# Substitutions in an antibody Fv designed against ribosomal protein eL31

Target sequence: MSEEKEKSKSEEEKAVKAEAKKEIVEERIYTVPLSRAWIMPVTKRAPRAIRILKAFIKRHMKADEGSIVISNEVNEEIWSRGIEKPPRKIRVKAAKDKDGIVTVYLAEGD

Starting Fv: VH: EVTLKESGPALVKPTQTLTLTCTFSGFSLSERYVSVGWIRQPPGKALEWLANIFRRGIKFYNPSLKNRLTISKDTSKNQVVLTMTNMDPVDTATYYCARIYIQALDVWGQGTMVTVSS VL: DIQMTQSPSSLSASVGDRVTITCLASEDIDNYLAWYQQKPGKAPKLLIYAARFLESGVPSRFSGSGSGTDYTLTISSLQPEDFATYYCQQYMYFPFTFGGGTKVEIK

A model of the two together, with the target as the first chain:
């Protein structure tokens, strides 16, 4: 399907745009503690923080781990001081769609 | 209708500084969940990530380029600028800017070929 | 840095074939993986993000799978427009890194 000004012969029928929005069926805000990432060797801290966040969302939203999508703003926040210094906690908005996919956004600090 | 376009010189001499501008439309860097990055591809070779700049001004650089890179933005002009110092013939490549939305590089510019030679 | 090893580096296939391309990361990248398609002279195009989710507008014959360090892009029935070079890319660690590419050619 080509992403053109809304209509194209190949997908016309009824064009689906790159902006298609997922229907959200559940949305929660969490403050997720990440301080256990600091137990790791310094070169593994930021990746561990991301795994702690995913595990938290998996448990609290009852999601499959492969269905959790961490947005770039969350990843940016966790890596903002480098691999060695992830934040001790992070405030996120987790949104589950009708297919059970949970996307994790940064909550406040817009 | 998100688009990005790279502009800058096609030919640069060794040791000179390259300045590339990415001008985009259909989104703004003031929006949540978007950022802009630069990627290059030497002729016939794989893609190499160079740098990202995010809405809040945080920047990430490929450390293999030894502080040769500087990225900046002008949100009001919908522009992102990449500067690369001390160019060498091995830096000959097509340079792309691209948008990151949510996770991945979802829209790419057409690319601009930069040749570094005397 | 995370090394991304793609295999094969090239393959030949016929229209209608099932094509499988693999990508091996040097460390667990926890599904932070994208697949791109690039045709000669063109910019790359995003196909798959988060290891398995299809980007809007991408045909359903493309699918992604895998976890941990091992990831796969599958084209279920190869079409003429699918002859291209495919790249994987991890985005769990900075710097972001790409695989070396897999060129899919007409047999």
């Amino acid at each position: 399907m080509s992403e053109e000004k809304e209509k194209s012969k190949s997908e016309e029928e009824k064009a689906v745009k790159a902006e298609a929005k997922k229907e959200i069926v559940e949305e929660r805000i969490y403050t997720v503690p990440l301080s256990r990432a600091w137990i790791m060797p310094v070169t593994k801290r930021a990746p561990r923080a991301i795994r702690i966040l995913k595990a938290f969302i998996k448990r609290h939203m009852k999601a499959d781990e492969g269905s959790i999508v961490i947005s770039n703003e969350v990843n940016e926040e966790i890596w903002s001081r480098g691999i060695e210094k992830p934040p001790r906690k992070i405030r996120v908005k987790a949104a589950k769609d009708k297919d059970g996919i949970v996307t994790v956004y940064l909550a406040e600090g817009d | 209708e998100v688009t990005l376009k790279e502009s800058g010189p096609a030919l640069v001499k060794p040791t000179q500084t390259l300045t590339l501008t990415c001008t985009f439309s259909g989104f703004s860097l003031s929006e949540r969940y978007v950022s802009v990055g630069w990627i290059r591809q030497p002729p016939g070779k794989a893609l190499e990530w160079l740098a990202n700049i995010f809405r809040r001004g945080i920047k990430f650089y490929n450390p293999s380029l030894k502080n040769r890179l500087t990225i900046s933005k002008d949100t009001s002009k919908n522009q992102v600028v990449l500067t690369m110092t001390n160019m060498d013939p091995v830096d000959t490549a097509t340079y792309y800017c691209a948008r990151i939305y949510i996770q991945a590089l979802d829209v790419w510019g057409q690319g601009t070929m930069v040749t570094v030679s005397s | 840095d995370i090394q991304m090893t793609q295999s094969p580096s090239s393959l030949s296939a016929s229209v209608g074939d099932r094509v499988t391309i693999t990508c091996l990361a040097s460390e667990d990248i926890d599904n932070y993986l994208a697949w791109y398609q690039q045709k000669p002279g063109k910019a790359p195009k995003l196909l798959i993000y988060a290891a398995r989710f299809l980007e809007s507008g991408v045909p359903s014959r493309f699918s992604g799978s895998g976890s941990g360090t091992d990831y796969t892009l599958t084209i279920s029935s190869l079409q003429p427009e699918d002859f291209a070079t495919y790249y994987c890319q991890q985005y769990m660690y900075f710097p972001f890194t790409f695989g070396g590419g897999t060129k899919v050619e007409i047999k």

The target was the large ribosomal subunit protein eL31 from TACK group archaea. The site included an acidic helical surface around Glu73, Glu76 and Trp79, a basic helix bearing Arg51 and Lys54, and strand residues such as Val69, Ile70 and Tyr105. All structures and outcomes here were computed, and none was verified experimentally.

Binder residues are labeled heavy or light, and unlabeled residues belong to the target. Numbering is sequential along each chain.

## Light F53M

Light F53M was predicted to be neutral relative to the starting design. The phenylalanine in CDR-L2 had rested against Val69 and Ile101, whereas methionine reached only Ile101. Partial hydrophobic coverage apparently sufficed, but the substitution was not kept.

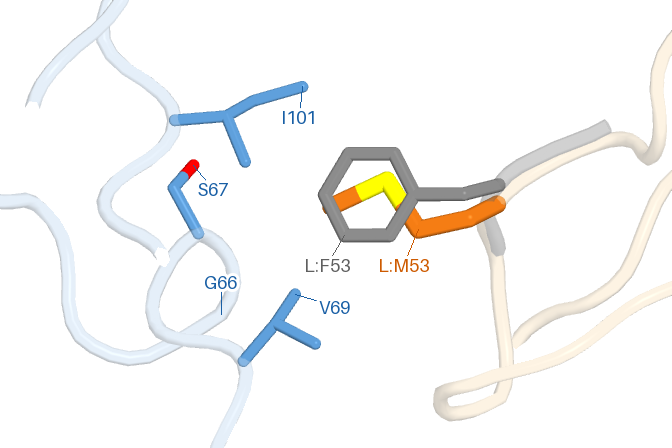
Light F53M, with the old side chain gray, the new one orange, and target residues Gly66, Ser67, Val69 and Ile101 blue. Each close-up shows one of several predicted models, with close polar atoms joined by dashes; the text goes by what most predictions agree on, which may be fewer bonds.

## Light D28I/S56V

The light D28I/S56V candidate was expected to leave affinity about unchanged. Light Ile28 still lay against Arg51 but lacked the aspartate's salt bridge and backbone hydrogen bond. Light Asp30 switched its salt bridge from Lys54 to Arg51, possibly compensating. Light position 56 made no lasting contact in either form, and the starting design was retained.

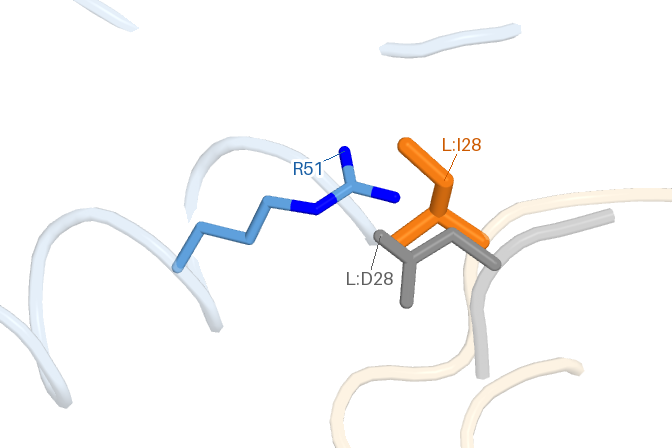
Light D28I beside target Arg51.

## Heavy S35N/light S56K

Heavy S35N/light S56K was computed to be unfavorable and was dropped. Heavy Ser35 had grazed Asn72, and asparagine also brushed Glu76, while light Lys56 found no steady partner. Backbone hydrogen bonds from heavy Tyr33 to Asn72 and from light Met92 to Trp79 disappeared. The larger asparagine may have disturbed the fit, although neither substitution was tested alone.

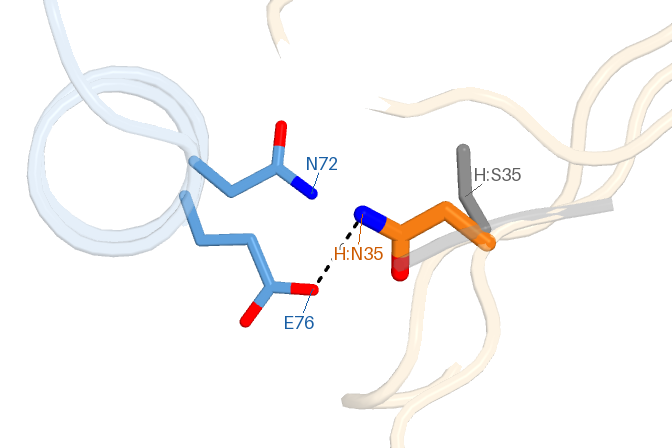
Heavy S35N near target Asn72 and Glu76, with the old binder superimposed on the new pose.

## Heavy I58Y

Heavy I58Y was predicted to be neutral. Isoleucine had leaned on Glu76, whereas tyrosine met Ser80 and hydrogen-bonded to Glu77. Losses elsewhere, including the salt bridge between heavy Arg55 and Glu73, may have offset these gains. The starting design remained the best so far.

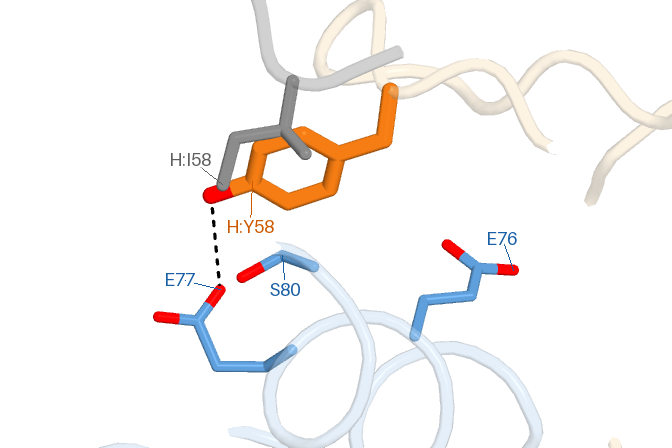
Heavy I58Y with target Glu76, Glu77 and Ser80.

## Light Y32F

Light Y32F was expected to enhance affinity and became the best design so far. This CDR-L1 ring stayed against Ile50 and Ile70 but no longer touched Lys54. Removing the hydroxyl plausibly suited the isoleucines, whose side chains offer no hydrogen-bonding partner. Nearby, light Met92 gained contact with Ile50 and light Tyr91 formed a backbone hydrogen bond to Asn75, although heavy Tyr33 lost its bond to Asn72.

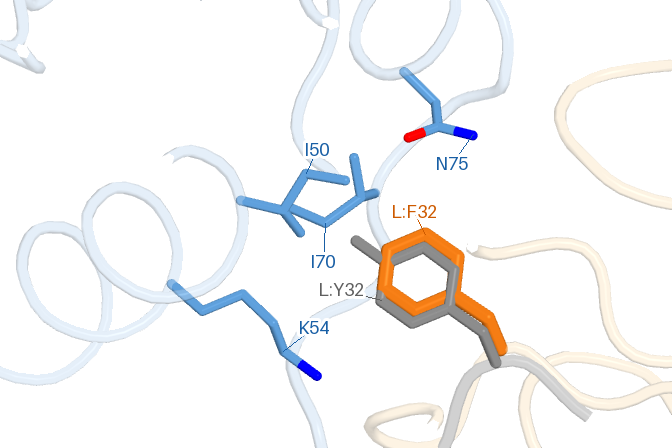
Light Y32F among target Ile50, Lys54, Ile70 and Asn75.

## Light Y91E

On that background, light Y91E was computed to be neutral and was not adopted. Glutamate preserved the hydrogen bond to Asn75, which came from the CDR-L3 backbone and did not require a ring. Heavy Arg55 lost its salt bridge to Glu73 at no evident cost.

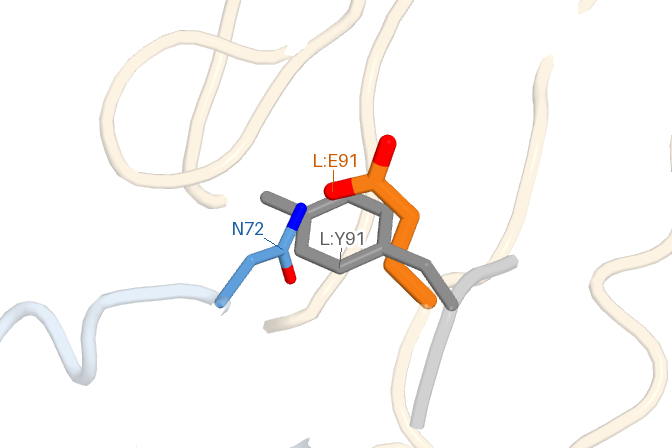
Light Y91E near target Asn72.

## Light R52H

Light R52H was expected to make little difference to affinity. Arginine had hydrogen-bonded to Ser67 and the Gly66 backbone, while the shorter histidine only skimmed Gly66. These loop contacts probably contributed little, perhaps because water could replace them. Arginine was retained.

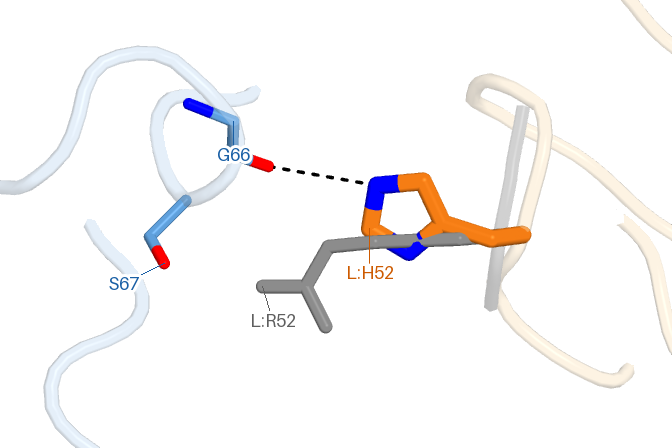
Light R52H beside target Gly66 and Ser67.

## Heavy Q103V

Heavy Q103V was predicted to be beneficial and was carried forward. Glutamine in CDR-H3 had rested on Val69, whereas valine made only glancing contact from Val69 to Asn72, and the heavy Arg55 salt bridge to Glu73 was lost. The contacts did not explain the gain. A compact, beta-branched residue may have steadied the loop against this segment.

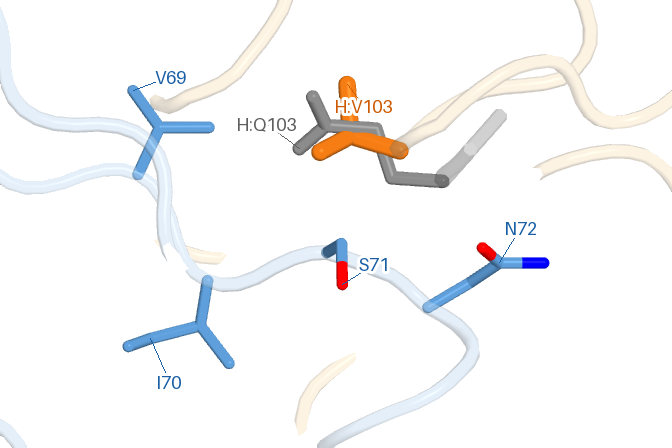
Heavy Q103V alongside target Val69, Ile70, Ser71 and Asn72.

## Light Y91F

Light Y91F was computed to be strongly unfavorable and was discarded. Its backbone bond to Asn75 survived, but neighboring light Met92 lost its own bond to Asn75 and its contact with Arg51. Heavy Tyr101 now touched Lys17, and heavy Arg99 lay close to that like charge. Since glutamate had been tolerated on an earlier background, a polar side-chain tip may have mattered more here than the ring.

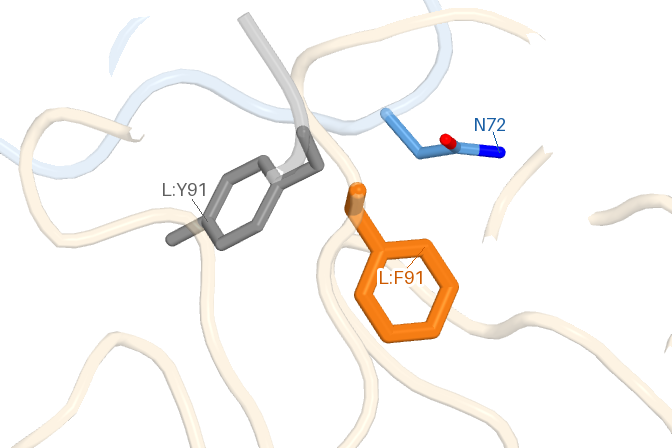
Light Y91F near target Asn72.

## Heavy L105F/light D30S

Together, heavy L105F/light D30S were expected to enhance affinity, giving a new best design so far. Light Ser30 kept the backbone hydrogen bond to Lys54, gave up packing against it, and removed a negative charge close to Glu65. Heavy position 105 had no persistent target contact before or after. Relief of repulsion or better packing within the Fv could have helped, but the pair did not separate these possibilities.

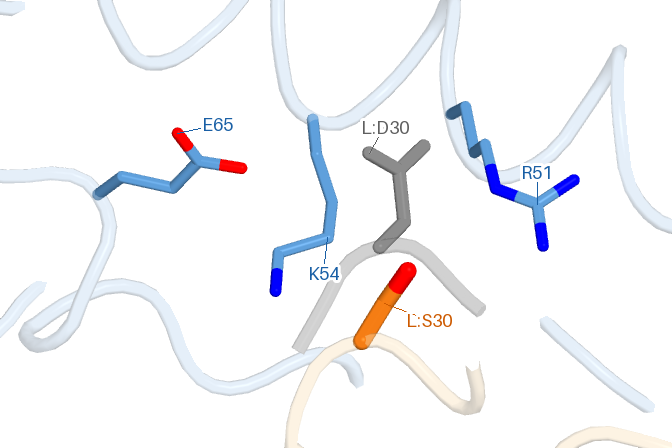
Light D30S with target Arg51, Lys54 and Glu65.

## Heavy R99K

Heavy R99K was predicted to be neutral and was not kept. Neither residue engaged the target steadily from this position at the base of CDR-H3, and the exchange preserved the positive charge.

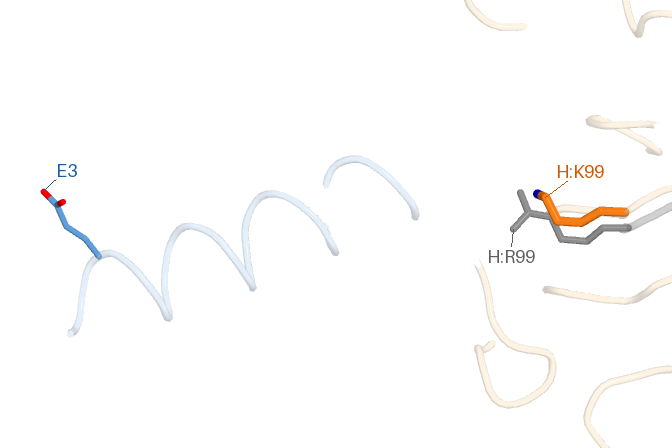
Heavy R99K shown with target Glu3.

## Heavy R56N/light S30T

The heavy R56N/light S30T candidate was computed to be neutral. Heavy Arg56 had formed salt bridges with Glu77 and Asp110, whereas asparagine merely brushed Glu76. Light Thr30 kept the backbone bond to Lys54 and added further hydrogen bonding to it. The effects may have canceled, or both may have been small. Neither substitution was adopted.

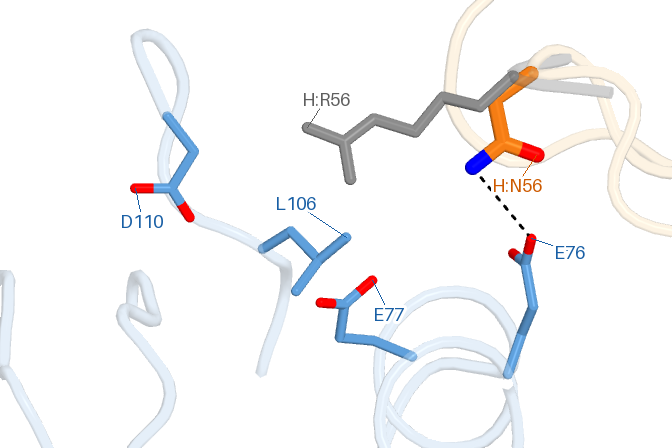
Heavy R56N with target Glu76, Glu77, Leu106 and Asp110.

## Light A50R

Light A50R was expected to reduce affinity sharply. Arginine retained alanine's contact with Val69 and hydrogen-bonded to the Ile68 backbone, but it placed a positive charge near Lys54. Backbone bonds from heavy Val103 to Asn72 and from light Met92 to Asn75 were lost, while heavy Tyr33 and heavy Arg55 gained polar contacts. Bulk and repulsion probably shifted the fit, and alanine was retained.

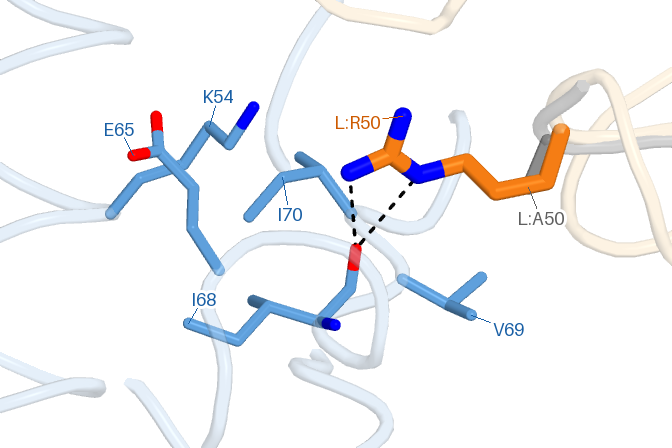
Light A50R among target Lys54, Glu65, Ile68, Val69 and Ile70.

## Light S30Y

Light S30Y was predicted to be deleterious and was dropped. Tyrosine kept the backbone bond to Lys54 and settled against Arg51, which lost its hydrogen bond to light Asp28 and its packing with light Met92. The ring may have displaced these partners, consistent with the tolerance of smaller serine and threonine here.

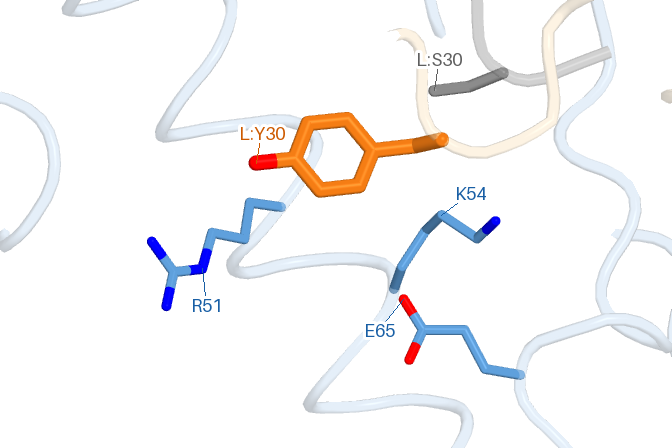
Light S30Y with target Arg51, Lys54 and Glu65.

## Light F53Y

Light F53Y was computed to be neutral, so phenylalanine stayed. The ring still covered Val69 and Ile101, and tyrosine added a hydrogen bond to the Gly66 backbone. That bond may only have repaid the cost of stripping water from the hydroxyl.

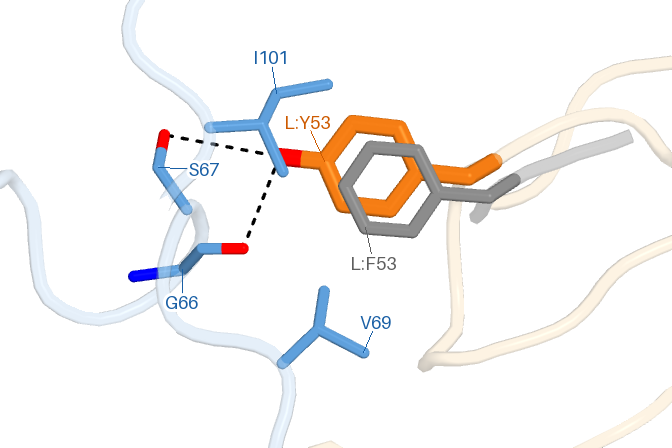
Light F53Y beside target Gly66, Ser67, Val69 and Ile101.

## Heavy R32K/light Y93D

Heavy R32K/light Y93D was predicted to be highly deleterious and was rejected. Heavy Arg32 had paired with Glu73 and hydrogen-bonded to the Leu106 backbone, whereas lysine paired with Asp110 instead. Light Asp93 still touched Trp79 but lost tyrosine's contact with Pro47. Either losing arginine's branched hydrogen-bonding group or placing a charge beside a nonpolar patch could have been responsible.

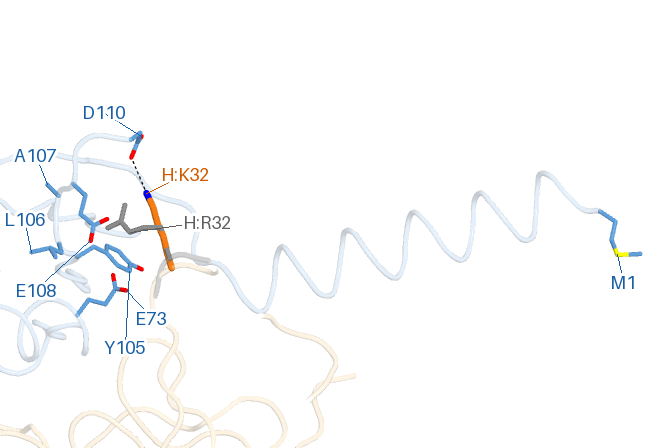
Heavy R32K with target residues including Glu73, Tyr105, Leu106 and Asp110.

## Light Y93S/F94L

Light Y93S/F94L was expected to reduce affinity greatly and was not kept. Light Ser93 scarcely reached Pro47 and Trp79, which tyrosine had covered, while light Leu94 maintained phenylalanine's contact with Trp79. Farther away, heavy Val103 lost its backbone bond to Asn72, and light Ala50 parted from Val69. Both candidates that replaced light Tyr93 fared poorly, suggesting a role for its ring, although each carried another substitution.

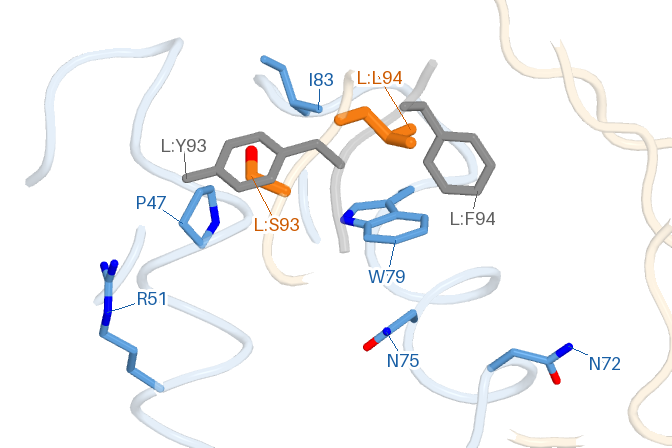
Light Y93S/F94L with target residues including Pro47, Arg51, Asn75 and Trp79.

## The resulting design

The best design overall combined heavy Q103V/L105F with light D30S/Y32F and was computed to be far more favorable than the start. Its interface was predicted with confidence.

Final Fv: VH: EVTLKESGPALVKPTQTLTLTCTFSGFSLSERYVSVGWIRQPPGKALEWLANIFRRGIKFYNPSLKNRLTISKDTSKNQVVLTMTNMDPVDTATYYCARIYIVAFDVWGQGTMVTVSS VL: DIQMTQSPSSLSASVGDRVTITCLASEDISNFLAWYQQKPGKAPKLLIYAARFLESGVPSRFSGSGSGTDYTLTISSLQPEDFATYYCQQYMYFPFTFGGGTKVEIK

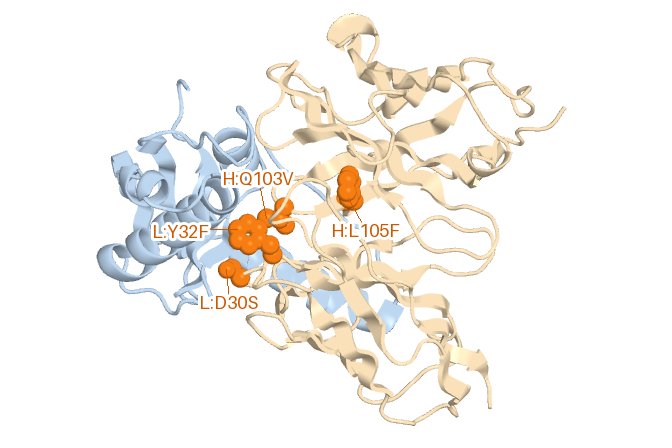
The final complex, with the target pale blue, the binder pale orange, and side chains that differ from the start as orange spheres.

## What the predictions favored against eL31

The predictions favored nonpolar light-chain side chains over the target's hydrophobic patches. Light Phe32 was preferred to tyrosine against Ile50 and Ile70, and light Met92, Tyr93 and Phe94 covered the surface around Pro47 and Trp79. Beside Val69, light position 50 favored alanine over arginine, whereas light position 53 accepted phenylalanine, methionine or tyrosine. Small, uncharged polar residues suited light position 30, and light position 91 accepted tyrosine or glutamate.

On the heavy chain, the favored design set Arg32 against target Glu73, while heavy Tyr33, Phe54 and Phe60 lined the acidic helix. Heavy Ile102 and Val103 held target Asn72 through backbone hydrogen bonds, with valine preferred to glutamine. Heavy Phe105 was favored only as part of a pair. The polar contacts of light Asp28, light Arg52 and heavy Arg56 appeared more replaceable.

The predictions argued against a bulky positive residue at light position 50, a large ring at light position 30, and phenylalanine at light position 91. Paired substitutions also cautioned, less conclusively, against enlarging heavy Ser35 or replacing heavy Arg32 or the rings of light Tyr93 and Phe94. Added contacts were not favored when they came at the expense of the existing fit around Arg51, Asn72 and Asn75.